The target is a peptidase inhibitor family I36 protein from Streptomyces. The binding site centres on a strand bearing two tryptophans, with neighbouring loops and a helix.

Target sequence: MNARRKFLSVGAATVAALGATLVTAPDASARSMRGCDFPRVCFYKTQADYDAHRPTAAYKDVTSGFQKLGSRARGSVKAVNTRNDDGAIVTFANKPGTVCVQADSWWHFGSDVVTHIRIVDSPTC

Starting minibinder, 65 residues: MSKEEVLEEFREFLKKIKYKGYGGMNELMKKFRKYMEEKFPEFRKISYKEFKKLFKELLKEEKLI

Backbone model:
Amino acid sequence: MNARRKFLSVGAATVAALGATLVTAPDASARSMRGCDFPRVCFYKTQADYDAHRPTAAYKDVTSGFQKLGSRARGSVKAVNTRNDDGAIVTFANKPGTVCVQADSWWHFGSDVVTHIRIVDSPTC
Amino acid sequence: MSKEEVLEEFREFLKKIKYKGYGGMNELMKKFRKYMEEKFPEFRKISYKEFKKLFKELLKEEKLI
């Protein structure tokens, strides 16, 4: 049961006159984006998967080292990180270096072939 | 500023930088925050956390997330 999300209706109005007019209550609801539910880092193998709100793989464990992505995540076109306090460091087959998919954010990979993930307990990695 | 005015500024910002859809959310957000703070000084009063929430709503409206 999804608790009806009644809290979403409460947070709407308070600071309308100031530059913070679109500020809702801080993250009172469970994060979900493109079918990726908190606290997951989700991958989308193709644009069609992303458009259909269907993650093809998800990860949630903080680890001490990199995990090899499974076939449903490797080379994905997009990733979504729904976590509040943990970033996801990813690596690539076709270029050196890493990318941080920060907490509560996304990354569009383009032609980069993502291969590994490490979720860390720092939101900015 | 009204919600509609902020959304229009976001659209103008995306045109100005010729946004192609690659890269990460936070890099785009930092650029947009700078754009808004330079053009509208009242945005300097908005915390990073609050600005991030606003930015995510703008992305939804533009179907970028």

All structures and binding outcomes here are computed rather than measured. Each round changes the template, the best binder so far. Residues belong to the binder unless marked as the target's.

## Round 1

Problem: Lys56 forms a salt bridge with target Asp104; Ile65 contacts target Met33, Arg34 and Trp106. Is predicted binding gained or reduced with K56E and I65M?

Solution: Reduced, and no reliable pose emerges. Glu56 may repel target Asp104, though either change could be responsible. The template stays.

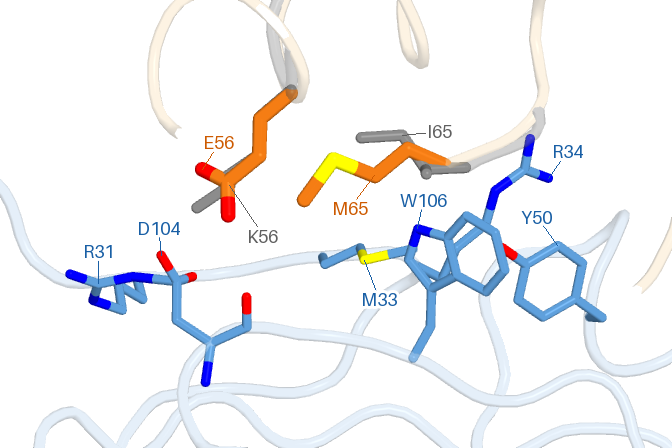
K56E and I65M overlaid on the earlier pose, with old side chains gray, new ones orange, and target residues, including Met33, Asp104 and Trp106, blue. In every panel, a dashed line is a polar contact in that particular model; some don't hold up in repeat predictions, and the text doesn't count them.

## Round 2

Problem: Leu54 has no lasting target contact; Leu59 rests against target Trp106. Is the L54I, L59G variant expected to keep, gain or lose binding?

Solution: Likely to gain greatly; it becomes the template. Neither new residue makes steady contact, but Leu64's backbone now hydrogen-bonds to target Tyr50. Glycine may free the binder's tail to settle, although neither change is tested alone.

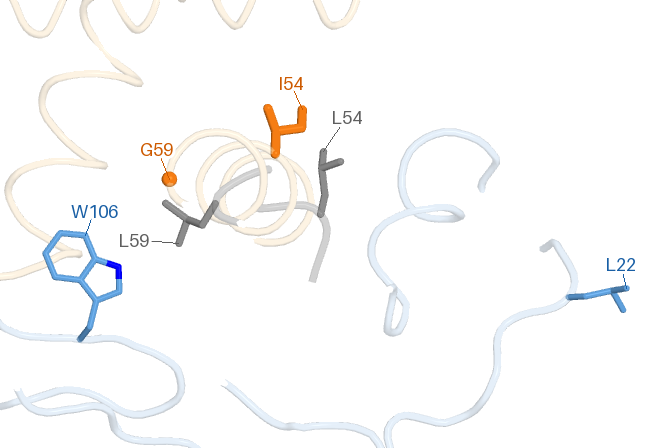
L54I and L59G, with target Leu22 and Trp106.

## Round 3

Problem: Gly24 grazes target Trp106 and Trp107; Lys56 pairs with target Asp104. Does the G24L, K56H variant hold on more tightly?

Solution: Seemingly not; its predicted grip loosens sharply, leaving placement uncertain. Leucine may crowd the strand, and mostly neutral histidine probably sacrifices the salt bridge.

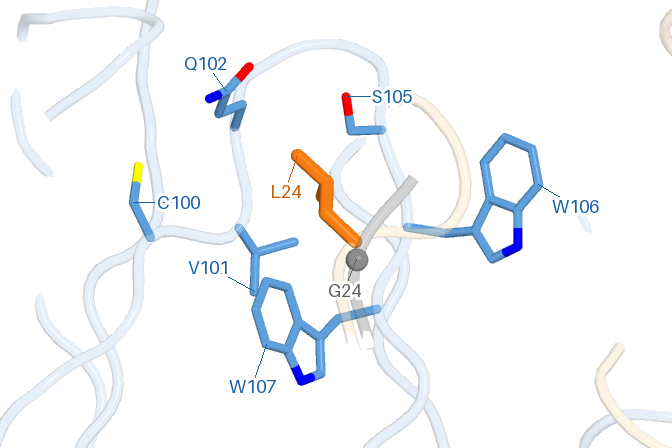
G24L, with target Ser105, Trp106 and Trp107.

## Round 4

Problem: Phe55 brushes target Trp106; Leu64's backbone bonds to target Tyr50. Predict the effect of F55L and L64I on complex formation.

Solution: It is predicted to be strongly disfavoured. Leu55 makes no steady contact, Ile64 only skims target Tyr50 and Trp106, and the shifted binder loses hydrogen bonds from Gly21, Asn26 and Lys52. Altered packing may misalign the interface.

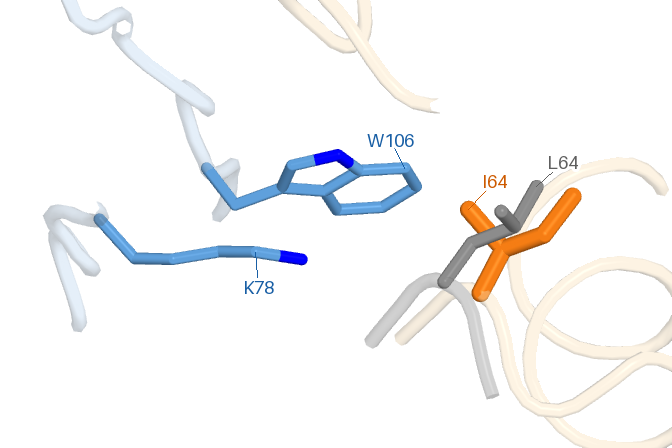
L64I, with target Lys78 and Trp106.

## Round 5

Problem: Gly24 lightly touches target Trp106 and Trp107. Up, down or flat: where does G24S send predicted binding?

Solution: Far down, with no dependable pose. Even a small side chain hurts, suggesting that this loop needs glycine's compactness or backbone freedom.

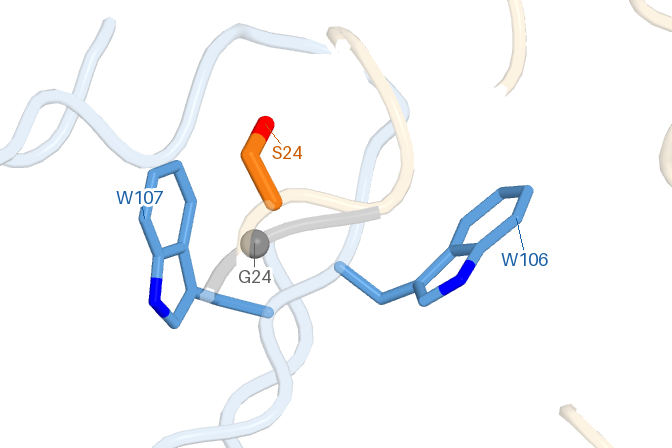
G24S, with target Trp106 and Trp107.

## Round 6

Problem: In helix 2, Met25 lies against target Ser105 and Trp106; Asn26 contacts target Gln102 and hydrogen-bonds to target Ser105. Is modelled binding gained or reduced with M25F and N26Q?

Solution: Greatly reduced, without a trustworthy pose. The rigid ring or the longer amide may fit poorly beside the strand.

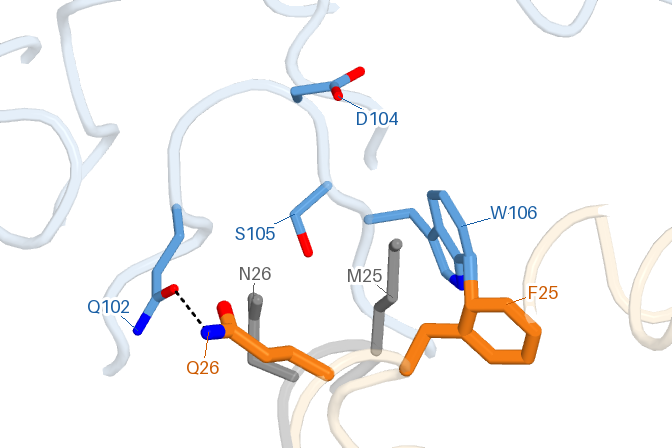
M25F and N26Q, with target Gln102, Ser105 and Trp106.

## Round 7

Problem: Gly24 skims the target's tryptophan pair; Leu64's backbone bonds to target Tyr50. Should we expect G24E with L64F to keep, gain or lose binding?

Solution: Likely to lose heavily. Glu24 hydrogen-bonds to target Ser105 and meets target Trp107, while Phe64 grazes target His108. The binder shifts, gaining other contacts but losing some from Gly21, Met25 and Lys52. The additions apparently cannot offset the disturbance.

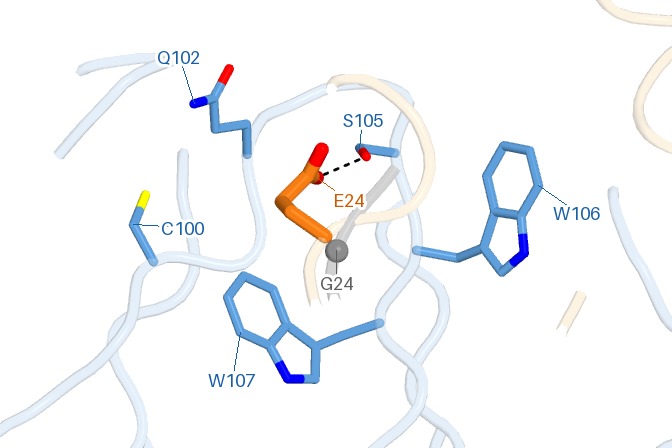
G24E, with target Ser105, Trp106 and Trp107.

## Round 8

Problem: Gly23 hydrogen-bonds backbone to backbone with target His108. Does the G23Q variant hold on more tightly?

Solution: Seemingly not; its computed grip is far looser and its position unresolved. The backbone pairing may require a conformation that glycine adopts more easily.

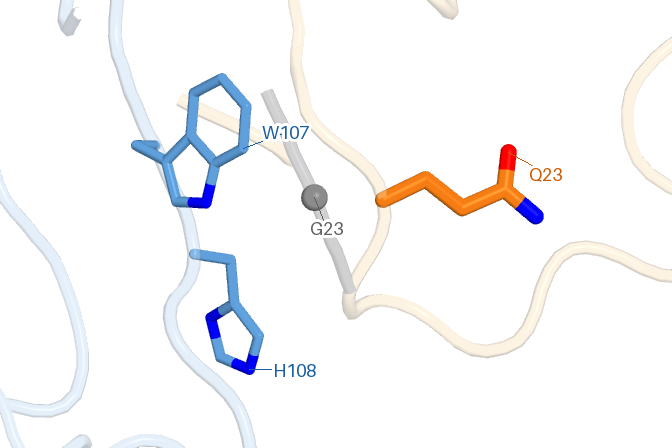
G23Q overlaid on the earlier pose, with target Trp107 and His108.

## Round 9

Problem: Gly21's backbone bonds to target His108, and Met25's to target Trp106. Predict how G21E and M25W affect complex formation.

Solution: It is predicted to be heavily disfavoured, with no reliable arrangement. Bulky tryptophan may obstruct backbone pairing, or glutamate may distort the loop.

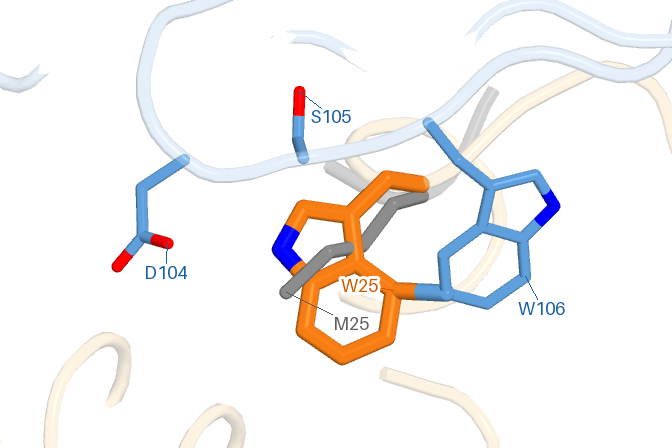
M25W, with target Asp104, Ser105 and Trp106.

## Round 10

Problem: Gly21 bonds to target His108; Gly24 brushes the target's tryptophans. Up, down or flat: how does predicted binding move with G21N and G24M?

Solution: Steeply down, and the binder cannot be placed with confidence. Judging from round 5, losing Gly24 could suffice.

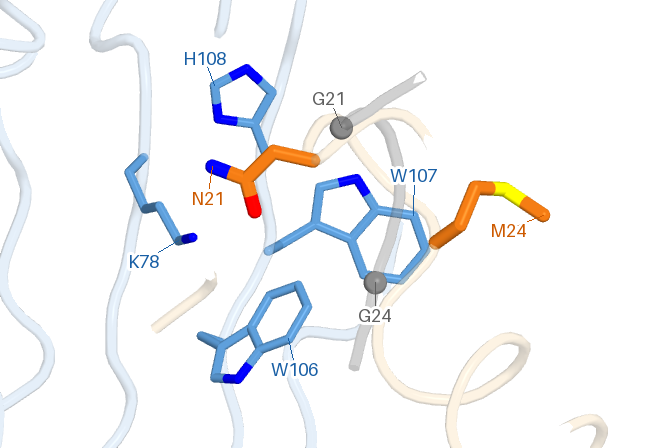
G21N and G24M overlaid on the earlier pose, with target Trp106, Trp107 and His108.

## Round 11

Problem: Asn26 contacts target Gln102 and Ser105; Lys53 has no steady target partner. Is computed binding gained or reduced with N26Q and K53V?

Solution: Reduced. Gln26 still meets target Gln102 but lacks the hydrogen bond to target Ser105. The pose shifts, and Lys52 loses its bond to target Ala103. Glutamine's extra length may misplace the amide, though Val53 could contribute.

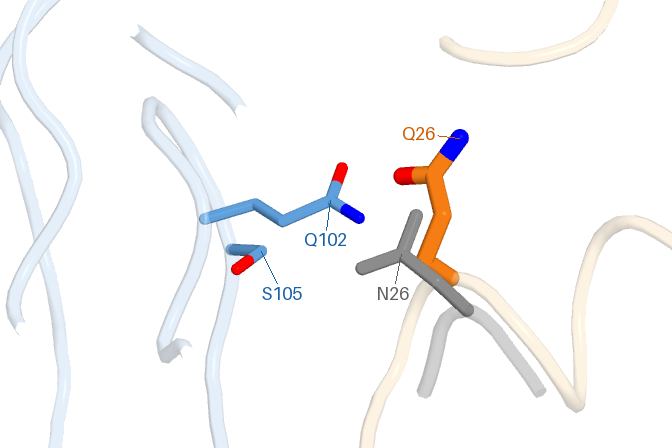
N26Q, with target Gln102 and Ser105.

## Round 12

Problem: Tyr22 leans on target His108 and Gly110, and Met25 on target Ser105 and Trp106. Is Y22R with M25I expected to keep, gain or lose binding?

Solution: Likely to lose a great deal, with no credible pose. Isoleucine's branch near the backbone may hinder pairing; arginine's share is unknown.

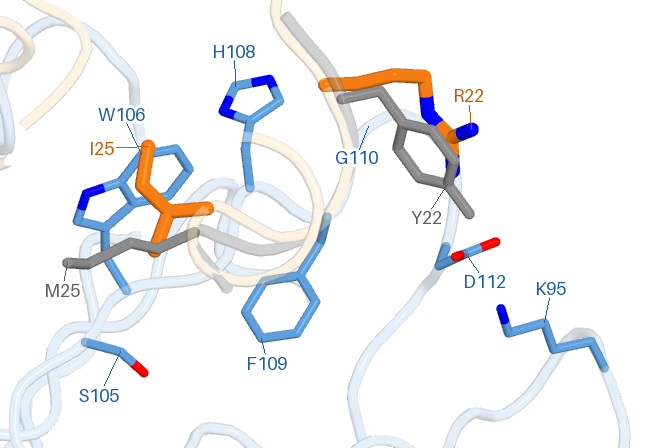
Y22R and M25I overlaid on the earlier pose, with target Trp106, His108 and Gly110.

## Round 13

Problem: Gly21 bonds to target His108. Lys52 hydrogen-bonds to the backbones of target Ala103 and Asp104 and forms a salt bridge with the latter. Does the G21A, K52G variant hold on more tightly?

Solution: Seemingly not; its modelled grip weakens drastically and its placement is unclear. Removing lysine's charged anchor is a plausible cause, as is stiffening the loop.

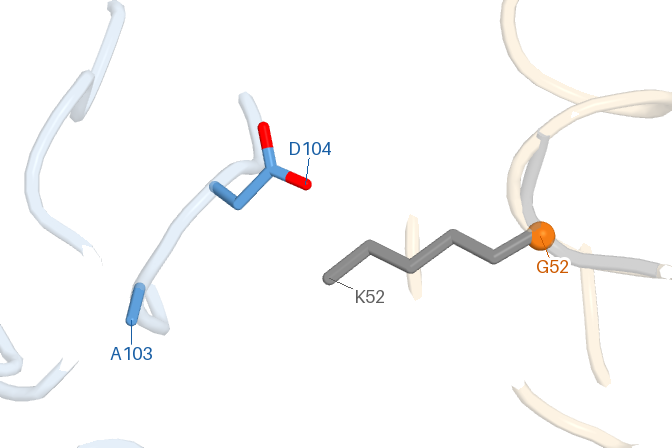
K52G overlaid on the earlier pose, with target Ala103 and Asp104.

## Round 14

Problem: Tyr22 rests against target His108 and Gly110; Lys52 engages target Ala103 and Asp104. Predict the effect of Y22D and K52R on complex formation.

Solution: It is predicted to be strongly favoured, and both changes enter the template. Asp22 only grazes tyrosine's former partners, while Arg52 keeps the hydrogen bonds and salt bridge. In the shifted pose, Lys63's backbone bonds to target Arg34 and Leu64 meets target His108. Arginine's broad charged group may bridge its partners better, but the credit cannot be divided.

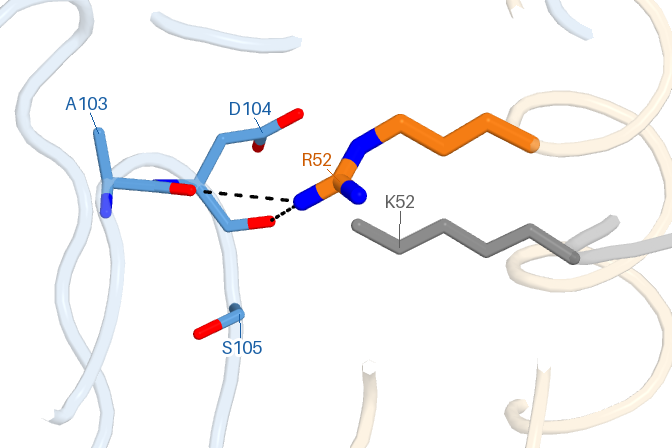
K52R, with target Ala103, Asp104 and Ser105.

## Round 15

Problem: Met25 sits against target Ser105 and Trp106; Gly59 lacks steady contact. Up, down or flat: how does predicted binding move with M25L and G59L?

Solution: Far down, with no convincing pose. Branched Leu25 may fit less well than flexible methionine, or restoring Leu59 may undo round 2's gain.

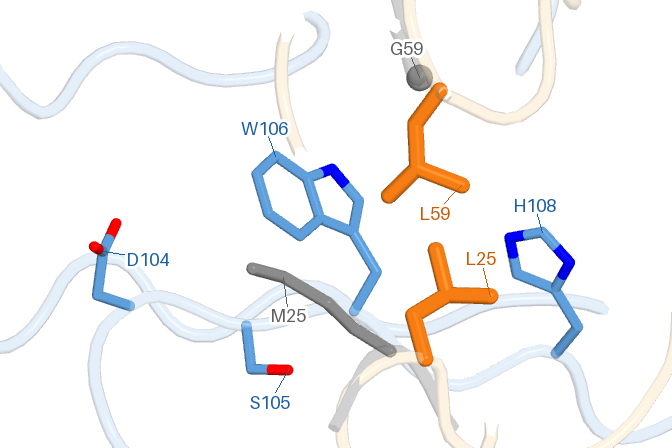
M25L and G59L, with target Ser105, Trp106 and His108.

## Round 16

Problem: Leu64 nestles against target Trp106 and His108, its backbone bonding to target Tyr50 and His108. Is predicted binding gained or reduced with L64R?

Solution: Gained, making this the template. Arg64 merely brushes target His108, but the binder shifts: Leu28 meets target Trp106, and Ile65's backbone bonds to target Tyr50. Gly21, Asn26 and Arg52 each lose a contact. Arginine's own contacts do not explain the gain, which may come from repositioning.

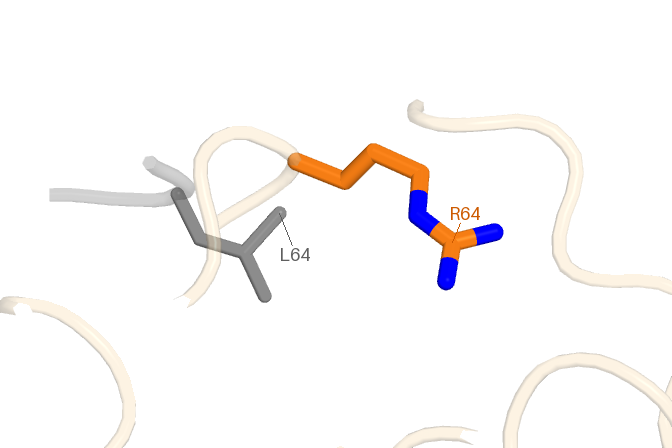
L64R, with the old binder overlaid on the new pose and no target residue near enough to draw.

## What the target wants

The best design carries Y22D, K52R, L54I, L59G and L64R, and is predicted to bind far better than the start, with a confidently modelled interface.

Final sequence: MSKEEVLEEFREFLKKIKYKGDGGMNELMKKFRKYMEEKFPEFRKISYKEFRKIFKELGKEEKRI

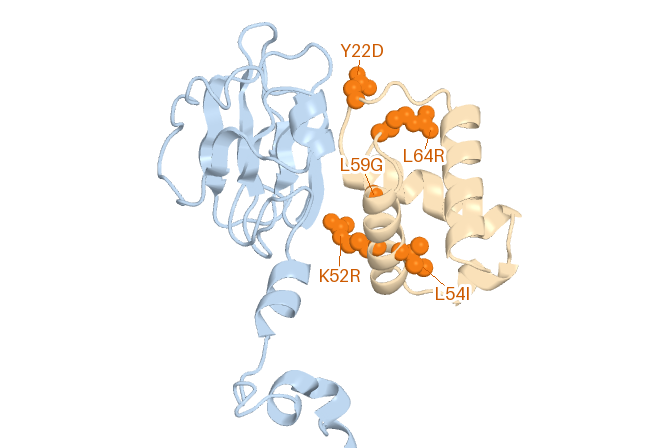
The final complex, with the target pale blue, the binder pale orange and side chains that differ from the start as orange spheres.

The predictions favour backbone pairing along the target's strand, Gly23 with target His108 and Met25 with target Trp106. Nonpolar Met25, Leu28 and Ile65 gather against that tryptophan, while Asn26's short amide bonds to target Gln102. Positive side chains at 52 and 56 pair with target Asp104, and the tail's backbone reaches target Arg34 and Tyr50.

They argue most clearly against replacing Gly23 or Gly24. On the weaker evidence of paired changes, they also favour keeping Gly21 and Gly59, and avoiding branched or aromatic residues at 25, a longer amide at 26, and loss of positive charge at 52 or 56.